# Designing a nanobody against a GIY-YIG nuclease domain: a residue-by-residue account

The target is a bacterial GIY-YIG nuclease family protein, possibly one domain of a longer chain, and the binder is a nanobody. The site poses a mixed chemical problem: charged side chains sit beside a greasy patch and a run of exposed backbone, so a binder must satisfy polar groups and cover nonpolar ones within a small area. These effects are what a structure prediction model expects, and real binding may differ.

Target sequence: MVWCLYVVRTIDRHLYAGVSTDVERRFAEHLRQGPKAARYLRAHQPAALVFSQEIGSRSLALKVEYRFKQLTRPQKERIVRAGQLCFDEESGRIEVPMC

Starting nanobody sequence: DVQLVESGGGLVQAGGSLRVSCAASGRTFSILLTGWFRQAPGKEREFVAAITLSGRYTYYADSVKGRFTISRDSAKNTVYLQMNSLKPEDTAVYYCAAARELDLDRVPLEEEYDYWGQGTQVTVSS

Predicted complex (target, then binder):
Amino acid sequence: MVWCLYVVRTIDRHLYAGVSTDVERRFAEHLRQGPKAARYLRAHQPAALVFSQEIGSRSLALKVEYRFKQLTRPQKERIVRAGQLCFDEESGRIEVPMC
Amino acid sequence: DVQLVESGGGLVQAGGSLRVSCAASGRTFSILLTGWFRQAPGKEREFVAAITLSGRYTYYADSVKGRFTISRDSAKNTVYLQMNSLKPEDTAVYYCAAARELDLDRVPLEEEYDYWGQGTQVTVSS
């Protein structure tokens, strides 16, 4: 079971990051705005899925998610535009600058 | 960057079948939706079908529903369009296109597709 990092852009142009083994299902849950939708995305309505990348184990994906959330907005935007992030497979540390 | 290469076009008689393929190479990890458009001589390019990265969601133009099937082989980075019950009106150049953003509620407008192939000719004779 492979965990992915994904990023959603909201209608008001914020970025939300999460992890899932089925990104398209998870994004559909956010779009529906029901009890499965993330609290942040209920306050900031989702507009589009803008990034998805397979990471690995749940533990590694959670580390990468944590590190991604610590990045500056320009760094996050650069990763989204590139469509890929580079990370250390043991620590989850994200390489910046990147591709 | 991303390159899309269509193949499988050709000449087929009305009522026949044909499968066209779109192979993606390069930085393909950024693609979230892949689709097909077609353009007949003297007409505007029109949407045909699209499929999401996971294959869970598919979209079809009304004119091809029930006759065409879009599918993907993720291991080969290849999207297929199976065209059955072909009509002379299906004659066109078929273009593969790919988008980096996905909105599950609608197919992206033609201008929102980031990458385009060179096209493959499909000719359906009467």

Residues are numbered sequentially along each chain, so the nanobody numbers do not follow an antibody scheme.

On the target, one helix offers the charged Glu24 and Arg25 alongside the nonpolar Phe27, Ala28 and Leu31. A neighboring strand, Ala47 to Gln53, presents Leu49 and Val50 together with the polar Ser52. Asp22 lies in a loop at one edge, and the stretch from Val80 to Gln84 forms another. The nanobody has three binding loops, CDR1, CDR2 and CDR3, to meet these features. The model could not place the starting nanobody on the target with confidence, so its contacts are unknown.

## 1. Leu53 to Arg

The mutation of binder Leu53 to Arg, in CDR2, was predicted to be advantageous by a plain margin, and the variant became the current lead. There were no reliable earlier contacts for comparison. In the new model, the backbone of Arg53 hydrogen-bonded to target Glu24, while its side chain hydrogen-bonded to the backbone of target Ser52. Arg probably suited this polar spot better because Leu has no side-chain group that can hydrogen-bond.

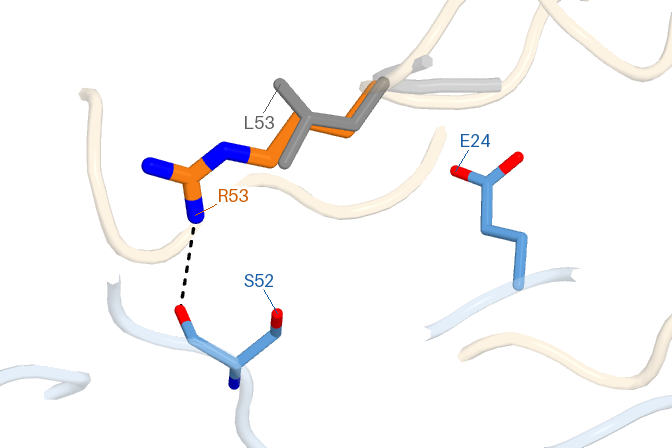
Leu53 to Arg in close-up, with the old side chain gray, the new one orange, and target residues Glu24 and Ser52 blue. Throughout, dashed lines are the polar contacts of just the one model drawn; a bond that most other predictions lack is treated as absent in the text.

## 2. Tyr57 to Asp

Changing binder Tyr57, also in CDR2, to Asp was predicted to be severely damaging, so the current lead was kept. Tyr57 had rested against target Glu24. With Asp, the model no longer settled on a reliable placement. A likely reason is charge: Asp removes a broad aromatic surface and puts a negative group near the negative Glu24.

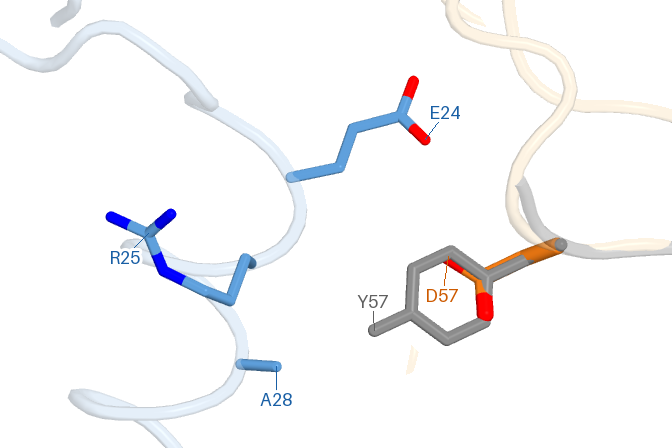
Tyr57 to Asp, with the variant laid onto the earlier design's pose near target residues Glu24, Arg25 and Ala28.

## 3. Thr52 to Val

In CDR2, the Thr52 to Val variant was predicted to be heavily damaging and was not carried forward. Thr52 of the binder had both hydrogen-bonded to target Glu24 and packed against it. The variant had no dependable modelled pose. Val is close to Thr in size but has no hydroxyl, which suggests that the lost polar contact mattered more than the shape.

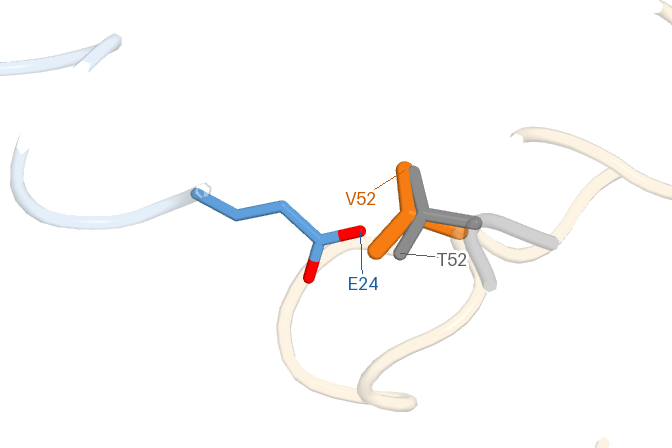
Thr52 to Val in close-up, with target residue Glu24 shown.

## 4. Ser30 to Arg

Replacing Ser30 with Arg in CDR1 was predicted to be tolerated, with about the same result as the current lead, which stayed in place. Ser30 had made only slight contact with target Ala82 and Gly83. The Arg30 side chain hydrogen-bonded to the backbone of target Arg81 and Ala82, but binder Arg27 lost its own hydrogen bond to the Ala82 backbone. The gain may simply have been offset by that loss.

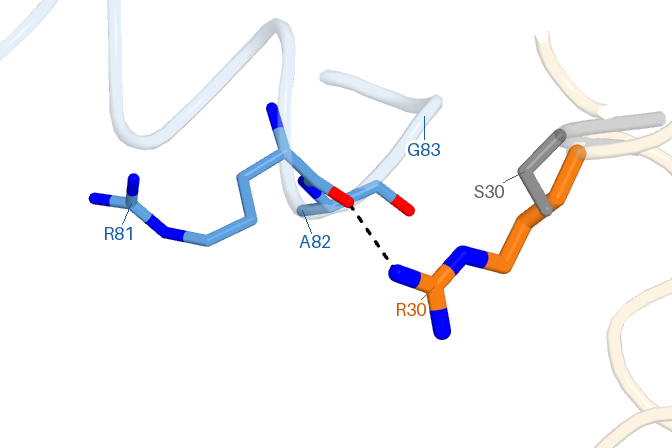
Ser30 to Arg in close-up, with target residues Arg81, Ala82 and Gly83.

## 5. Leu102 to Phe

The mutation of Leu102 to Phe, in CDR3, was predicted to be strongly damaging, and the current lead did not change. Leu102 had packed on target Leu49 and paired with it backbone to backbone. The Phe variant gave no trustworthy placement, so its replacement contacts cannot be read. Phe is also nonpolar, so its greater bulk is the likelier problem.

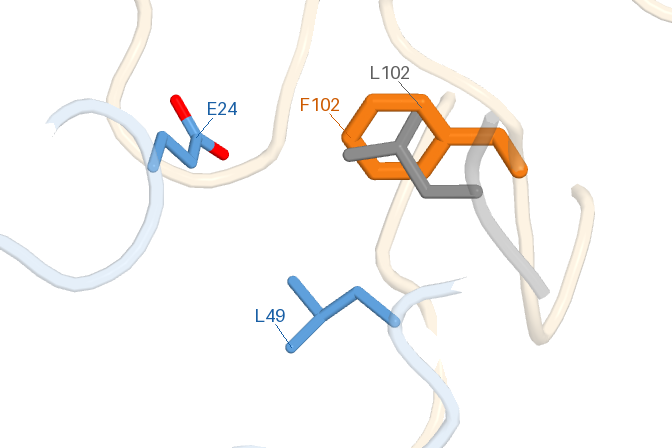
Leu102 to Phe in close-up, with target residues Glu24 and Leu49.

## 6. Arg56 to Asp

Arg56 to Asp, a charge reversal in CDR2, was predicted to be very damaging, and the variant was set aside. Binder Arg56 had formed a salt bridge with target Asp22. The model lost its confident pose once Asp was present. Two negative side chains would be expected to repel where opposite charges had attracted.

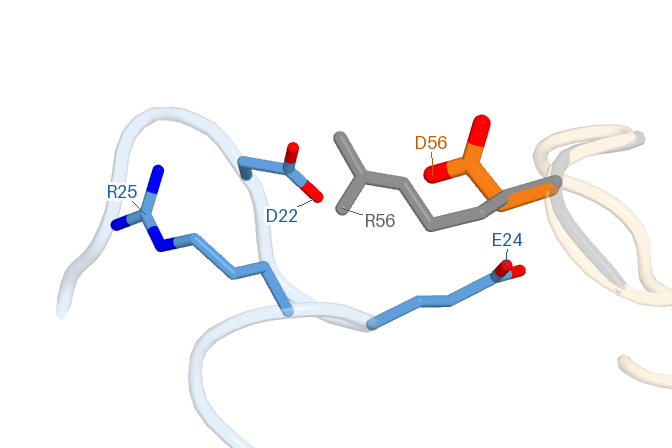
Arg56 to Asp, with the variant laid onto the earlier design's pose near target residues Asp22, Glu24 and Arg25.

## 7. Leu32 to Val

Shortening Leu32 to Val in CDR1 was predicted to be severely damaging, leaving the current lead in place. Leu32 had packed against Leu49 and Val50 on the target strand. The Val variant could not be positioned reliably. Both residues are nonpolar, so the smaller side chain probably covered too little of this greasy patch.

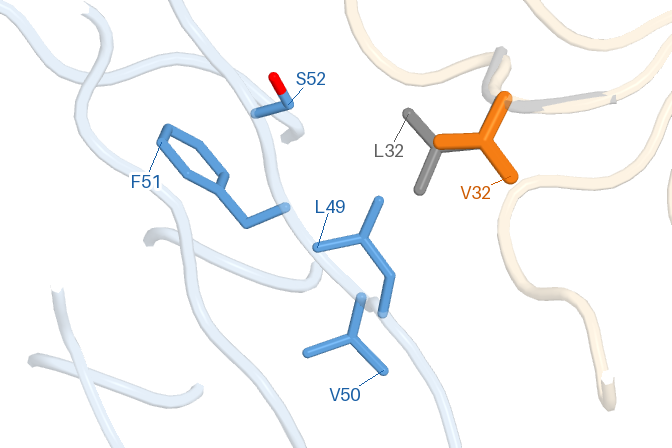
Leu32 to Val, with the variant laid onto the earlier design's pose near target residues Leu49, Val50, Phe51 and Ser52.

## 8. Pro108 to Gly

Pro108 to Gly, in CDR3, was predicted to be advantageous by a plain margin, and this variant became the current lead, now carrying Arg53 and Gly108. Neither Pro108 nor Gly108 held a lasting contact with the target. Elsewhere, binder Arg56 now packed on target Arg25, and binder Leu102 reached target Phe27. Those contacts accompany the improvement, but they do not show how a residue away from the interface produced it.

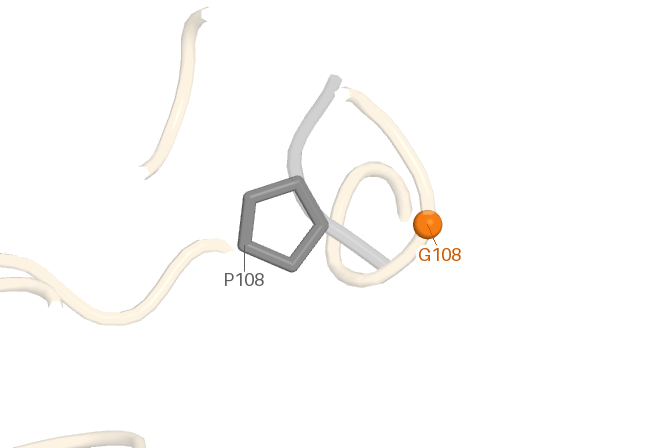
Pro108 to Gly, with the old binder laid onto the new pose; no target residue is close enough to be drawn.

## 9. Phe29 to Gly

Removing the aromatic side chain at CDR1 position 29, Phe to Gly, was predicted to be tolerated, with no real change in rank; the current lead was retained. Phe29 had packed on target Gly83 and Gln84. Gly29 kept only glancing contact with Ser52 and Gly83, and binder Leu104 lost its packing on target Ala28. The Phe29 contact therefore seems to have contributed little to the predicted binding.

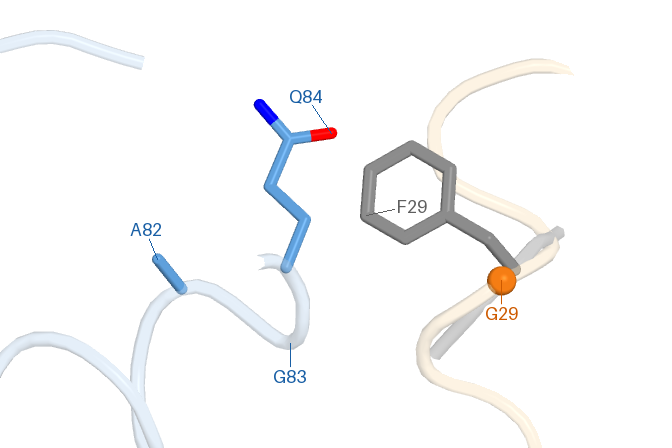
Phe29 to Gly in close-up, with target residues Ala82, Gly83 and Gln84.

## 10. Arg100 to Lys

Arg100 to Lys, in CDR3, was predicted to be damaging by a plain margin, and the current lead held. The Arg100 side chain had hydrogen-bonded to the backbone of target Arg81, despite the like charge of that residue's side chain nearby. Lys100 lost this bond and made only marginal contact with target Leu49 and Val50. Since the positive charge was preserved, the missing hydrogen bond is the more likely cause.

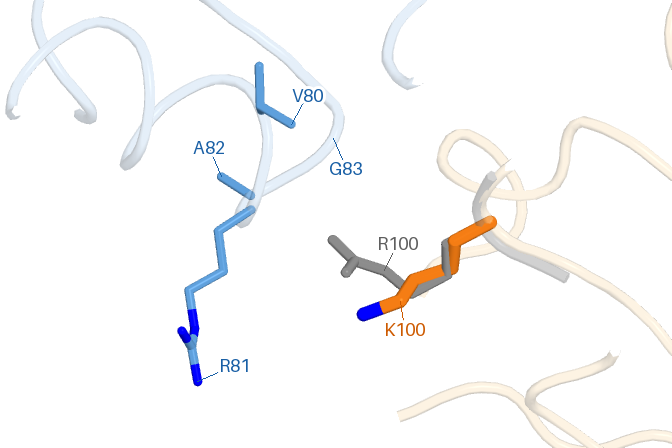
Arg100 to Lys in close-up, with target residues Val80, Arg81, Ala82 and Gly83.

## 11. Thr52 to Ile

At CDR2 position 52, Thr to Ile was predicted to be heavily damaging, so the variant was dropped. Ile52 still packed on target Glu24 but lost the hydrogen bond that Thr52 had made. Nearby, the backbone bonds from binder Arg53 and Ser54 to Glu24 also disappeared, as did the Arg53 side-chain bond to the Ser52 side chain. Arg56 gained packing on target Asp22. Like Val, Ile lacks a hydroxyl, which again points to a need for polarity here.

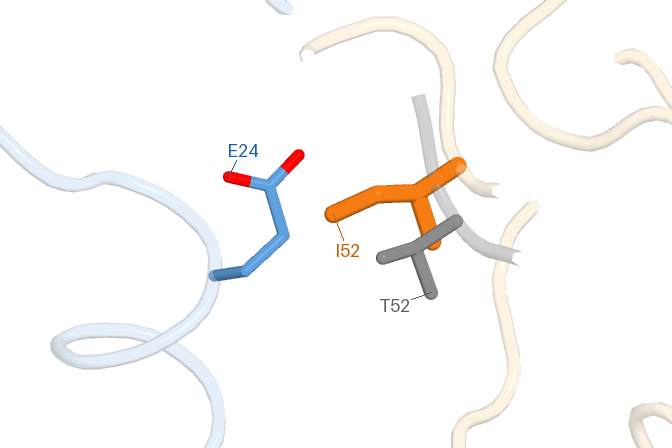
Thr52 to Ile in close-up, with target residue Glu24.

## 12. Asp105 to Gly

Asp105 to Gly, in CDR3, was predicted to be advantageous by a large margin. It became the current lead, adding Gly105 to Arg53 and Gly108. Neither Asp105 nor Gly105 had a stable contact with the target, and no contact change elsewhere accounts for the gain. The mutation removed a negative charge and a side chain, but which of these mattered remains open.

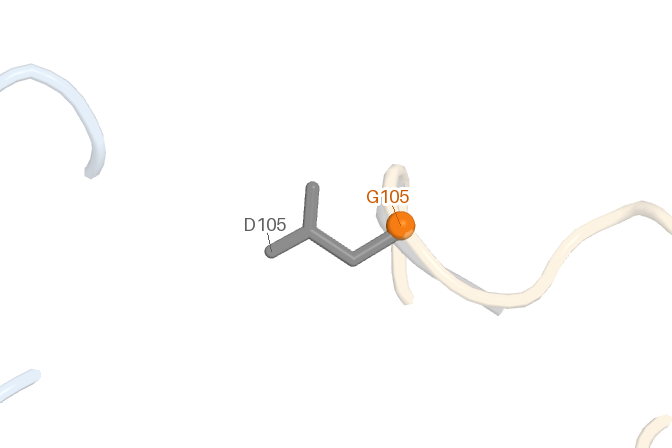
Asp105 to Gly in close-up; no target residue is close enough to be drawn.

## 13. Arg53 to His

Arg53 to His, in CDR2, was predicted to be severely damaging, and the current lead stood. Arg53 had bonded through its backbone to target Glu24 and through its side chain to both the backbone and the side chain of target Ser52. His53 kept only the backbone bond to Glu24. Its shorter side chain may not have met Ser52 as well. Binder Arg56 also moved away from the like-charged target Arg25.

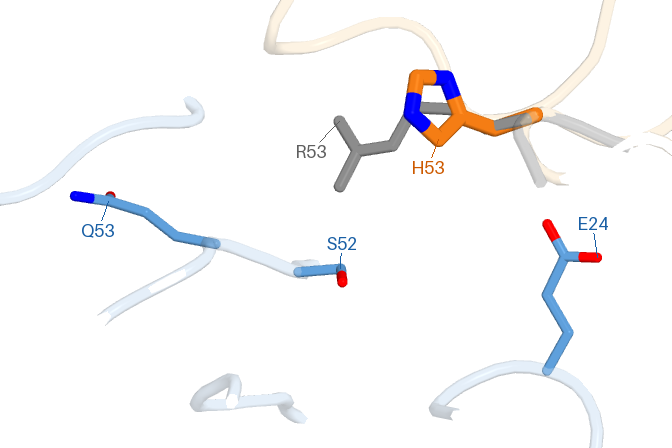
Arg53 to His in close-up, with target residues Glu24, Ser52 and Gln53.

## 14. Leu32 to Trp

Enlarging CDR1 Leu32 to Trp was predicted to be very damaging, and the variant was not adopted. Leu32 had packed on target Leu49 and Val50. Trp32 spread over Val23, Glu24, Leu49 and Ser52 instead, losing Val50. Binder Phe29 lost its packing on Gly83 and Gln84, and the Arg53 side chain lost its bond to the Ser52 backbone. Trp was probably too bulky to fit without disturbing its neighbors.

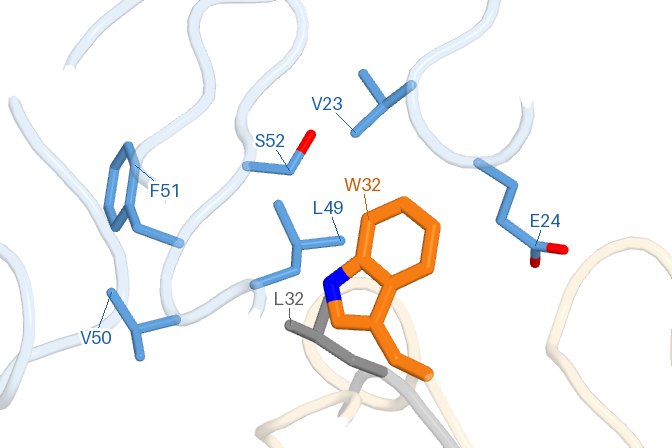
Leu32 to Trp in close-up, with target residues Val23, Glu24, Leu49, Val50, Phe51 and Ser52.

## 15. Arg100 to Lys

Arg100 to Lys, now tested with Gly105 present, was predicted to be tolerated, ranking about level with the current lead, which was kept. The Arg100 side chain had hydrogen-bonded to the backbone of target Val80 and Arg81. Lys100 retained the bond to the Arg81 backbone. That retained bond, absent from the earlier Lys variant, may explain the milder result.

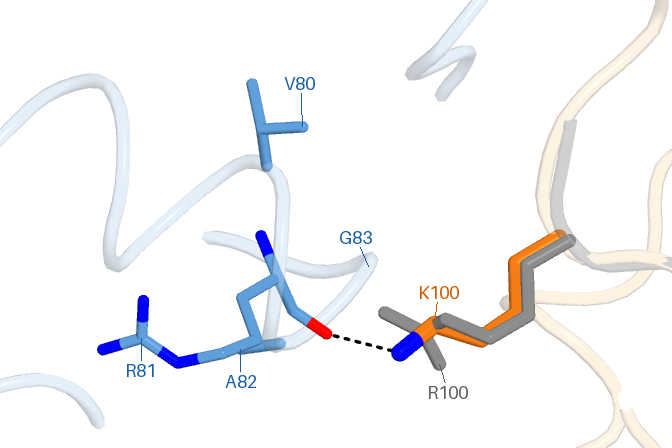
Arg100 to Lys in close-up, with target residues Val80, Arg81, Ala82 and Gly83.

## 16. Leu102 to Gln

Leu102 to Gln, in CDR3, was predicted to be plainly damaging, so the current lead remained. Leu102 had packed on target Phe27 and Leu49 and paired with the Leu49 backbone. Gln102 kept that pairing and the Leu49 packing, and it gained a hydrogen bond to Glu24, but it lost Phe27. Binder Leu104 also came away from Leu31, and Arg53 from the Ser52 side chain. A polar side chain seems a poor substitute in this nonpolar pocket, even with a new hydrogen bond.

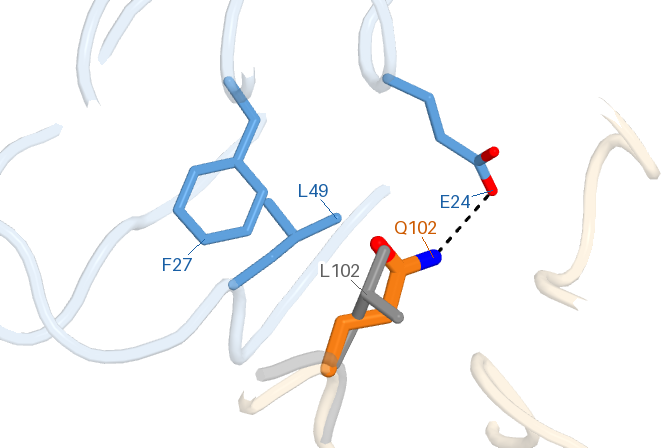
Leu102 to Gln in close-up, with target residues Glu24, Phe27 and Leu49.

## 17. Leu102 to Val

Trimming Leu102 to Val was predicted to be strongly damaging, and the current lead was unchanged. Val102 kept the backbone pairing with target Leu49 but lost the side-chain packing on both Phe27 and Leu49. Val is nonpolar but smaller than Leu, so it probably filled the space too poorly. The backbone pairing alone was evidently not enough in the model.

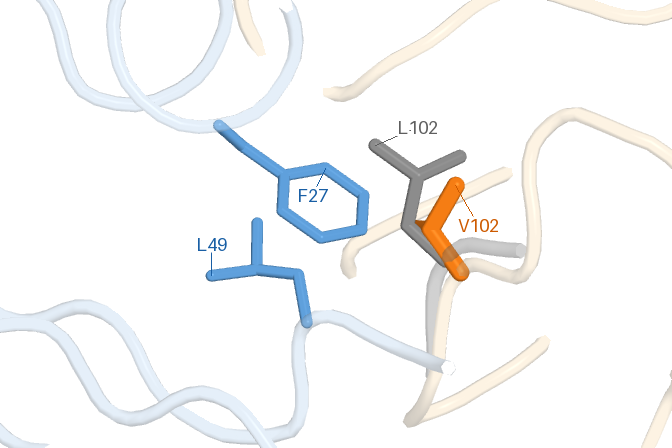
Leu102 to Val in close-up, with target residues Phe27 and Leu49.

## 18. Leu32 to Tyr

Leu32 to Tyr, in CDR1, was predicted to be tolerated, with little difference from the current lead, which was retained. Tyr32 gave up Leu49 but packed on target Val50, Phe51 and Ser52, and its side chain hydrogen-bonded to the Ser52 backbone. Binder Arg53 lost its bond to the Ser52 side chain. Tyr combines a large nonpolar surface with a polar group, which may have balanced the losses.

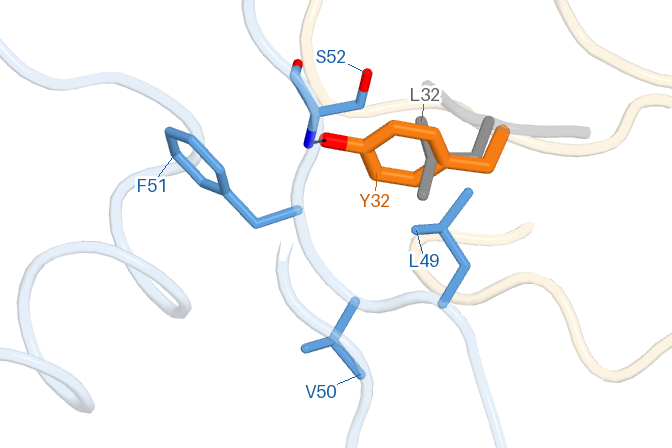
Leu32 to Tyr in close-up, with target residues Leu49, Val50, Phe51 and Ser52.

## 19. Leu104 to Ile

Leu104 to Ile, in CDR3, was predicted to be tolerated, ranking about the same as the current lead, which was not replaced. Both side chains packed on target Phe27 and Leu31. Binder Arg56 lost its packing on Glu24 and its proximity to Arg25. Leu and Ile are alike in size and polarity, which fits the neutral result.

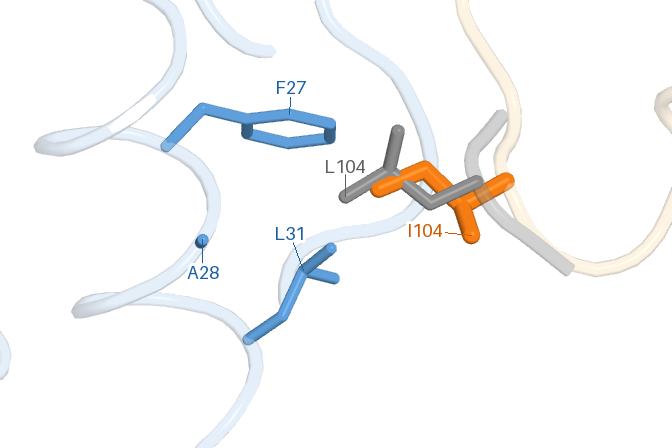
Leu104 to Ile in close-up, with target residues Phe27, Ala28 and Leu31.

## The final design

The best design carried three mutations, Leu53 to Arg, Pro108 to Gly and Asp105 to Gly. It ranked far ahead of the start, and its predicted interface was confident.

Final nanobody sequence: DVQLVESGGGLVQAGGSLRVSCAASGRTFSILLTGWFRQAPGKEREFVAAITRSGRYTYYADSVKGRFTISRDSAKNTVYLQMNSLKPEDTAVYYCAAARELDLGRVGLEEEYDYWGQGTQVTVSS

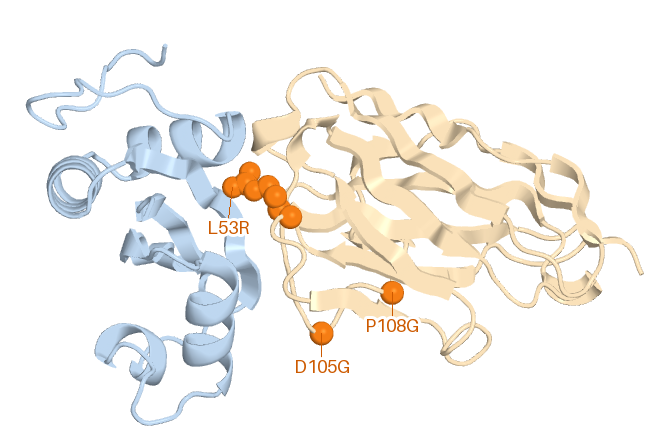
The whole final complex, with the target pale blue, the binder pale orange, and the side chains that differ from the start as orange spheres.

## What this target wants from a binder

The predictions favored a polar CDR2 facing target Glu24, Ser52 and Asp22. Position 52 needed Thr, since Val and Ile both failed there. Position 53 favored Arg over Leu and His, and position 56 favored a positive charge opposite Asp22. An aromatic residue at 57 was far preferable to Asp, the only alternative tried. Ser54 also bonded to Glu24 in the final model, but it was never varied.

Around target Phe27, Leu31, Leu49 and Val50, the predictions favored well-sized nonpolar side chains. Leu102 was the most exacting, as Phe, Val and Gln all fared worse. Position 32 accepted Leu or Tyr but not Val or Trp, and position 104 accepted Leu or Ile. At position 100, Arg was the safer choice for reaching the backbone near Arg81, with Lys acceptable only in the later background. Positions 29 and 30 were forgiving.

Gly at 105 and 108 was favored without a contact to explain it, so those gains are less certain to carry over to other binders. The changes to avoid were negative charge at 56 or 57, loss of the hydroxyl at 52, and a poorly sized or polar side chain at 102.